# Reading an antibody interface on a helical target, one change at a time

The target is a coiled coil domain-containing protein from a Gemmatimonadales bacterium, possibly one domain of it. The binder is an antibody Fv made of two chains, VH and VL, and residues are numbered sequentially along each chain. Every structure here, and every effect on binding, is computed rather than measured, so whether any of these designs really binds is unknown.

Target sequence: MDEEHRKAYQDRFKARIAEWEAKLEGLSARARRAEADLRIKLQAEESELRKKLDDARARLKELQAASEDGWEDIRTGAEKMWGDLREAWDRTSRKAQGEDDPPTPGSNPGG

Starting design: VH: QVQLVESGAEVKKPGSSVKVSCKASGGGFSFNAYSWVRQAPGRGLEWMGRFIAIIDTTNYAQNFPGRVTITADKSTSTVYMELRSLTSDDTAVYYCARLRDDYTAEVWGQGTMVTVSS VL: AIRMTQSPSTLSASVGDRVTITCRASQTIFFSLAWYQQKPGKAPKLLIYDISKLYSGVPSRFSGSGSGTEFTLTISSLQPDDFATYYCQQSDYSDSWTFGQGTRLEIK

In the starting model, the antibody lies against a largely helical surface. On the VH side, F31 in CDR-H1 packs against target L27, R30, L42, W89, T92, S93 and A96, and its backbone hydrogen-bonds to W89. I54 in CDR-H2 sits on target K23, G26, L27 and W89. In CDR-H3, VH D101 forms a salt bridge with target R86, and framework K74 forms another with target D101. On the VL side, F30 and F31 in CDR-L1 cover target A8, Y9, R12, F13, R16 and E79.

Each mutant below is compared with the working design, meaning the best one so far. Try to guess each result before reading on.

## VH G28S

G28, in CDR-H1, has no side chain and only brushes the target between S93 and D100. What happens when serine takes its place?

Predicted affinity increases, and the serine joins the working design. S28 now packs on target A96. A small side chain probably fills a little space that glycine leaves open, though VH K74 also shifts its contacts, moving closer to target R33.

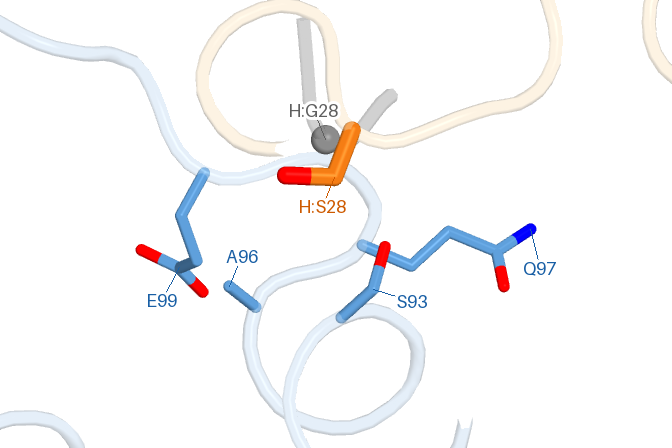
Close-up of VH G28S with target S93, A96, Q97 and E99; the old side chain is gray, the new one orange and the target's residues blue. The close-ups each come from a single predicted structure, whose polar contacts are dashed; a bond that most other predictions lack is treated as absent in the text.

## VL T28S and VL D92W

T28, in CDR-L1, lies lightly against target H5. D92, in CDR-L3, offers a backbone hydrogen bond to target R12. Can serine at the first position and tryptophan at the second do better?

The mutant is predicted to impair binding severely, and the working design stands. W92 does pack on target A8, Y9 and R12, but VL F30 and F31 both lose their contact with R12. The large aromatic ring may be crowding them. S28 touches H5 much as threonine did, although the pair was never separated.

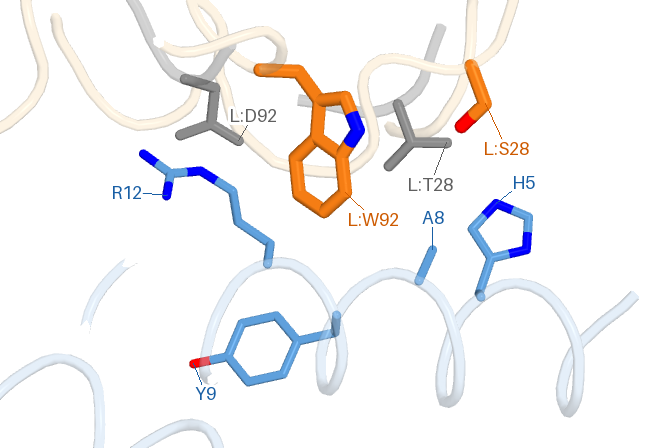
Close-up of VL D92W and T28S with target H5, A8, Y9 and R12.

## VL F30Q

F30, in CDR-L1, packs on target H5, A8, Y9 and R12. Would a polar glutamine serve as well there?

The change is expected to hurt, and phenylalanine stays. Q30 keeps only R12, and the backbone hydrogen bond from VL D92 to that same arginine disappears. Glutamine is probably too polar to replace the greasy contact with A8 and Y9.

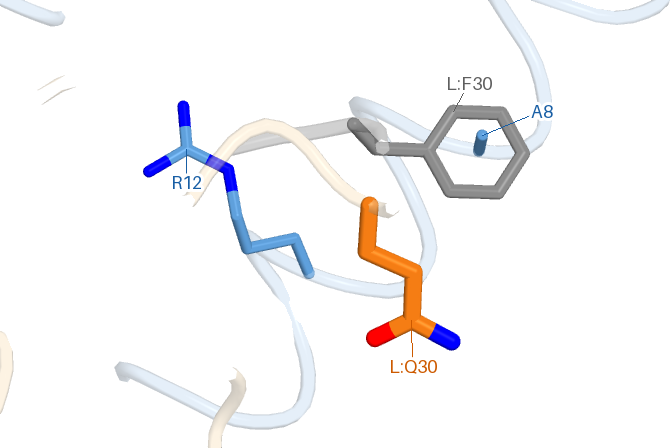
Close-up of VL F30Q with target A8 and R12, the old binder laid onto the new pose.

## VH G27T and VH S28L

These neighbors are both in CDR-H1. G27 grazes target Q97 and G98, while S28 packs on A96. What if they become threonine and leucine?

The modelled interaction gets much weaker, so neither change is carried forward. T27 has no steady contact with the target. L28 reaches both S93 and A96, yet VH S30 loses its packing on target D101 and VH F31 its packing on R30. The extra bulk may disturb these neighbors, but the model doesn't show which change is to blame.

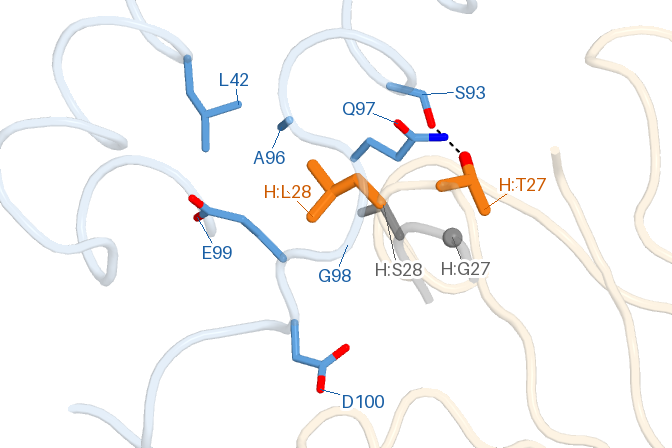
Close-up of VH S28L and G27T with target L42, S93, A96, Q97, G98, E99 and D100.

## VH N32Q

N32, also in CDR-H1, makes only light contact with target S93. Does the slightly longer glutamine, with the same chemistry, gain anything?

Predicted affinity is essentially unchanged, and asparagine remains in the working design. Q32 touches S93 just as lightly. With similar polarity and no firmer contact, a flat result is unsurprising.

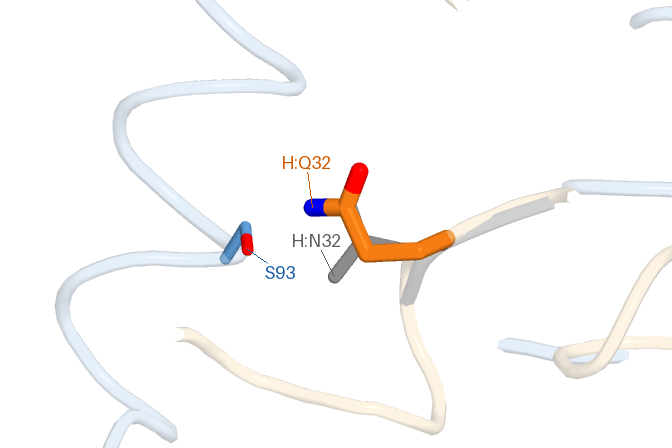
Close-up of VH N32Q with target S93.

## VH S28E and VH I55V

S28 packs on target A96, and I55 in CDR-H2 packs on target A22. How does the interface respond to glutamate at the first and valine at the second?

Binding is predicted to suffer badly, and both changes are dropped. Oddly, the changed residues keep their contacts: E28 packs on S93 and A96, and V55 still packs on A22. The whole pose shifts, however, and VH F31 and I54 both lose R30. The contacts don't say which change causes the shift.

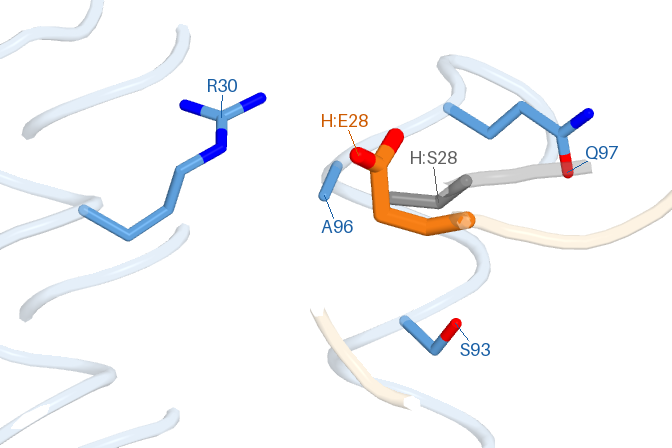
Close-up of VH S28E with target R30, S93, A96 and Q97.

## VH F31I

F31 has the broad set of contacts described at the start, plus its backbone hydrogen bond to target W89. Is the aromatic ring needed, or will branched, greasy isoleucine do?

The modelled interaction weakens, and phenylalanine stays. I31 packs only on W89, S93 and A96, and the backbone hydrogen bond is gone. The smaller side chain likely covers too little of the surface.

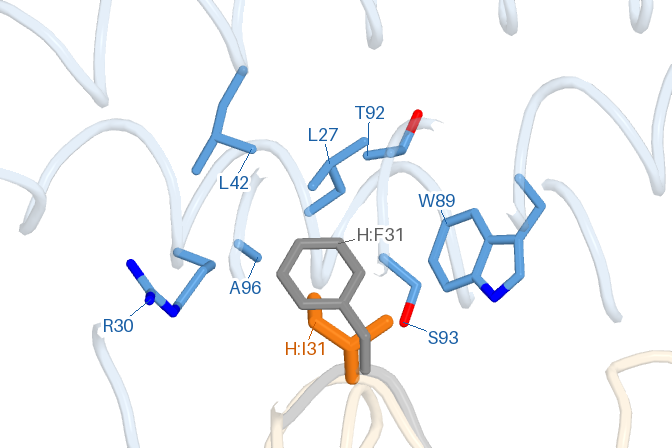
Close-up of VH F31I with target L27, R30, L42, W89, T92, S93 and A96.

## VH F31L

The same F31 and the same contacts, but now with leucine, whose branch point lies farther from the backbone. Is shape the issue, or size and aromaticity?

This mutant, too, is expected to bind less well, so the working design doesn't change. L31 keeps the backbone hydrogen bond to W89 and packs on W89, T92 and S93, but it loses L27, R30, L42 and A96. Since both aliphatic versions fall short, the reach of a flat aromatic ring is the likelier need.

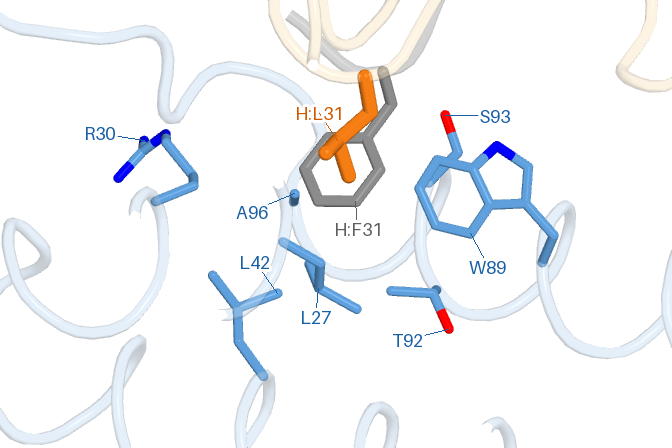
Close-up of VH F31L with target L27, R30, L42, W89, T92, S93 and A96.

## VH I54Y

I54, in CDR-H2, packs on target K23, G26, L27, R30 and W89. If an aromatic ring suits position 31, would tyrosine suit this one?

The change is predicted to impair binding by a wide margin, and isoleucine is retained. Y54 packs only on K23. The pose shifts, and even VL F30, on the other chain, loses Y9 and R12. Tyrosine is probably too large, or too polar, for the spot isoleucine fills.

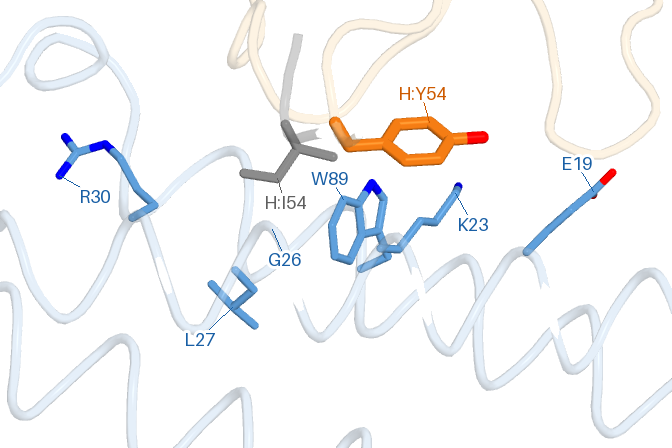
Close-up of VH I54Y with target E19, K23, G26, L27, R30 and W89.

## VH N32Q and VH R100Y

Glutamine returns at position 32, where N32 barely meets target S93. It comes with a change in CDR-H3, where positively charged R100 sits close to target R86, also positive. What does tyrosine do there?

Predicted affinity increases, and both changes enter the working design. Y100 packs on R86, and Q32 now hydrogen-bonds to S93. Nearby, VH D102 gains a salt bridge with K23 and VH Y103 packs on R16, while VL D50 gives up its salt bridge with R86. Removing the like charge is a plausible reason. N32Q alone made no difference, which points toward R100Y or the combination, but R100Y was not tried by itself.

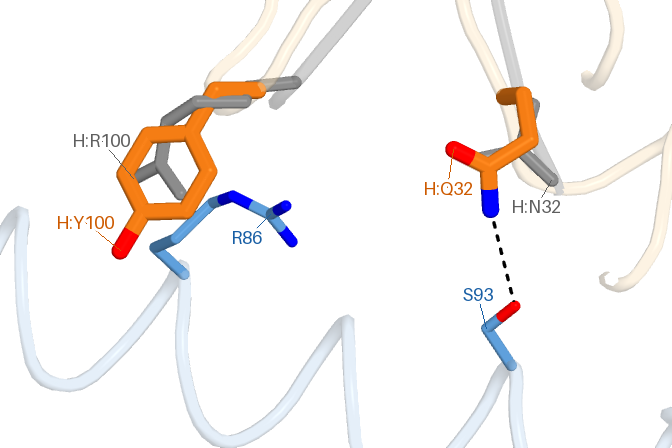
Close-up of VH R100Y and N32Q with target R86 and S93.

## VL Y93Q

Y93, in CDR-L3, packs on target R12. Will glutamine hold that arginine?

Binding is predicted to stay about the same, and tyrosine is kept. Q93 barely touches R12, but VL D92 now forms a salt bridge with it and the backbone of VL T28 hydrogen-bonds to it. These gains may offset the lost packing.

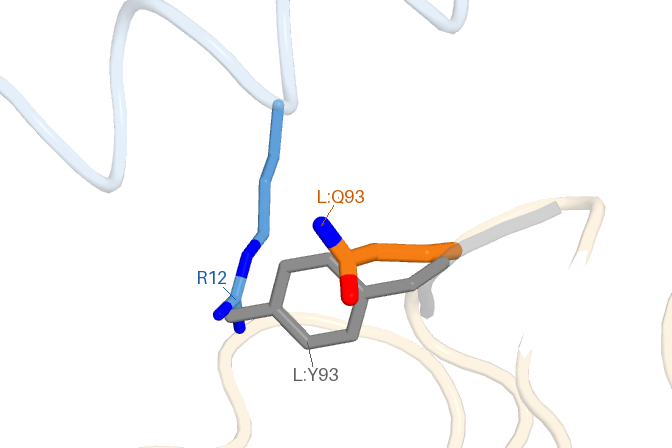
Close-up of VL Y93Q with target R12.

## VH R50Y and VH I54K

Both positions are in CDR-H2. R50 makes a salt bridge with target E19, and I54 holds its greasy patch around L27 and W89. Could tyrosine and lysine do more?

The modelled interaction becomes far weaker, and both changes are discarded. Y50 has no steady contact. K54 gains a salt bridge with E45 and hydrogen bonds to T92, S93 and the backbone of W89, but it no longer packs on K23, G26 or R30, and the pose shifts. The new polar contacts apparently don't repay the lost E19 salt bridge and greasy packing; which loss matters more is unresolved.

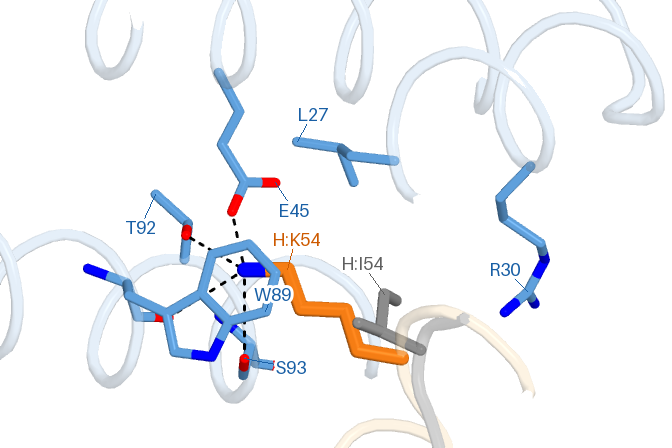
Close-up of VH I54K with target L27, R30, E45, W89, T92 and S93, the old binder laid onto the new pose.

## VH S28W and VH Y103Q

In the current working design, S28 lightly touches target S93, A96 and Q97. Y103, in CDR-H3, packs on R16 and hydrogen-bonds to E19. What follows from tryptophan at 28 and glutamine at 103?

The mutant is expected to bind less well, and the working design holds. W28 packs on R30, L42 and A96, but Q103 barely touches R16, and VH K74 loses its salt bridge with target D101. Those losses may outweigh the new packing, though the two changes can't be judged separately.

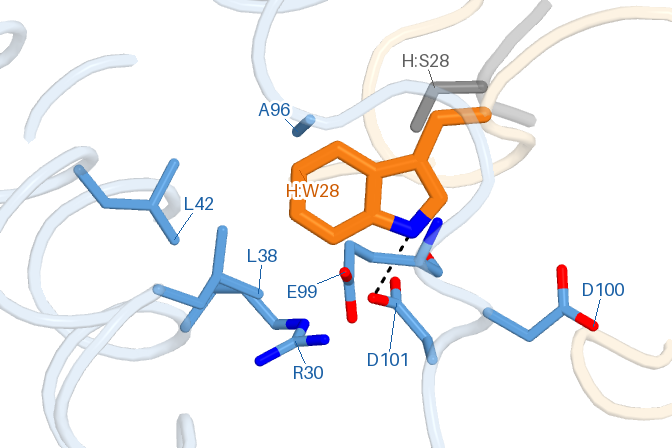
Close-up of VH S28W with target R30, L38, L42, A96, E99, D100 and D101.

## VL S94P

S94, in CDR-L3, makes only slight contact with target E19. Does proline there matter?

Predicted affinity doesn't move, and serine stays. P94 has no steady contact, so little was there to lose.

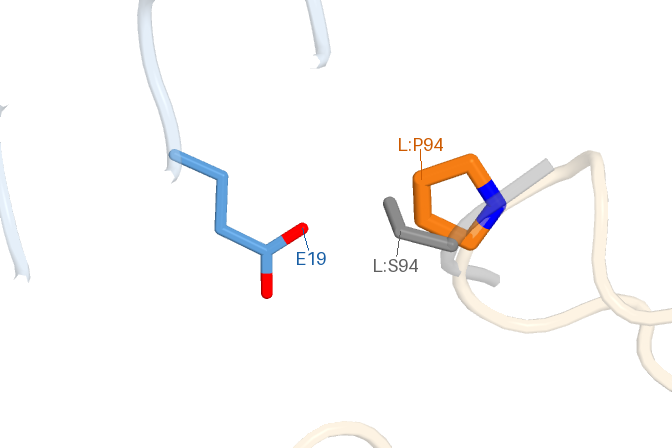
Close-up of VL S94P with target E19.

## VH D101S and VL Y93K

VH D101, in CDR-H3, packs on target R86, and VL Y93 packs on target R12. What if the acid becomes a small neutral serine and the tyrosine a positive lysine?

The prediction is a near tie, and neither change is adopted. S101 still packs on R86. K93 still packs on R12 despite bringing a like charge close to it, and VL T28 gains hydrogen bonds to H5 and R12. Those gains may balance the repulsion, but opposing effects of the two changes could also be hidden here.

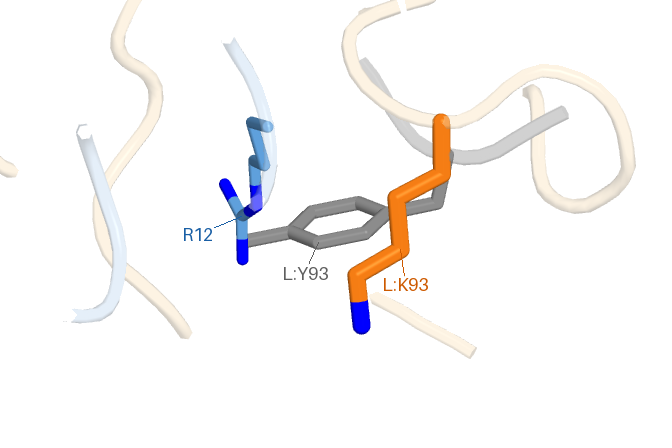
Close-up of VL Y93K with target R12.

## The best design, and what this target wants

The best design overall is the one carrying VH G28S, N32Q and R100Y. Its interface is confidently modelled, and its predicted affinity is far higher than that of the starting design.

Final design: VH: QVQLVESGAEVKKPGSSVKVSCKASGGSFSFQAYSWVRQAPGRGLEWMGRFIAIIDTTNYAQNFPGRVTITADKSTSTVYMELRSLTSDDTAVYYCARLYDDYTAEVWGQGTMVTVSS VL: AIRMTQSPSTLSASVGDRVTITCRASQTIFFSLAWYQQKPGKAPKLLIYDISKLYSGVPSRFSGSGSGTEFTLTISSLQPDDFATYYCQQSDYSDSWTFGQGTRLEIK

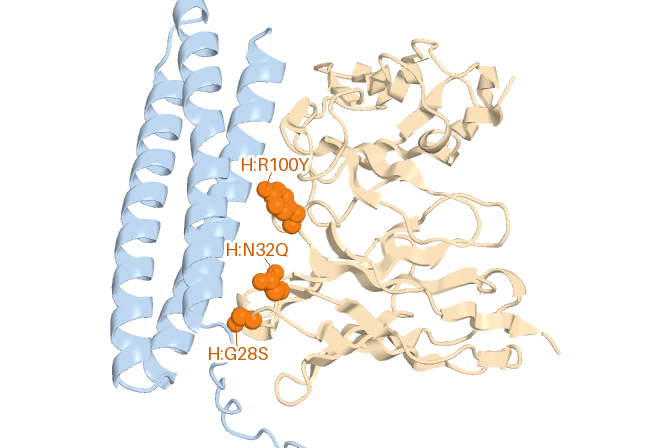
The whole final complex, with the target pale blue, the binder pale orange and the side chains that differ from the start shown as orange spheres.

The predictions favor a greasy core on VH. Position 31 wants an aromatic phenylalanine over target W89 and its neighbors, since isoleucine and leucine both cover less. Position 54 wants a compact, greasy isoleucine: tyrosine does much worse alone, and lysine does much worse alongside R50Y. On VL, position 30 also favors phenylalanine, against target A8 and Y9, over polar glutamine.

Around that core, small and polar looks best at VH 28. Serine improves on glycine, while leucine, glutamate and tryptophan all appear in weaker mutants, though each came with a second change. At VH 100, near target R86, tyrosine seems preferable to a second positive charge, with glutamine at VH 32 as a possible helper. Keeping VH R50 opposite target E19 and VH Y103 against R16 and E19 is sensible, but the evidence comes only from paired changes.

The edge of VL is more forgiving. Position 93 accepts glutamine, and apparently lysine, with little predicted effect, and position 94 accepts proline. Tryptophan at VL 92 is best avoided, with the caution that it was tried only together with T28S. The broader lesson is that a new contact is not automatically a gain: several weaker mutants gained contacts at the changed residue while its neighbors lost theirs.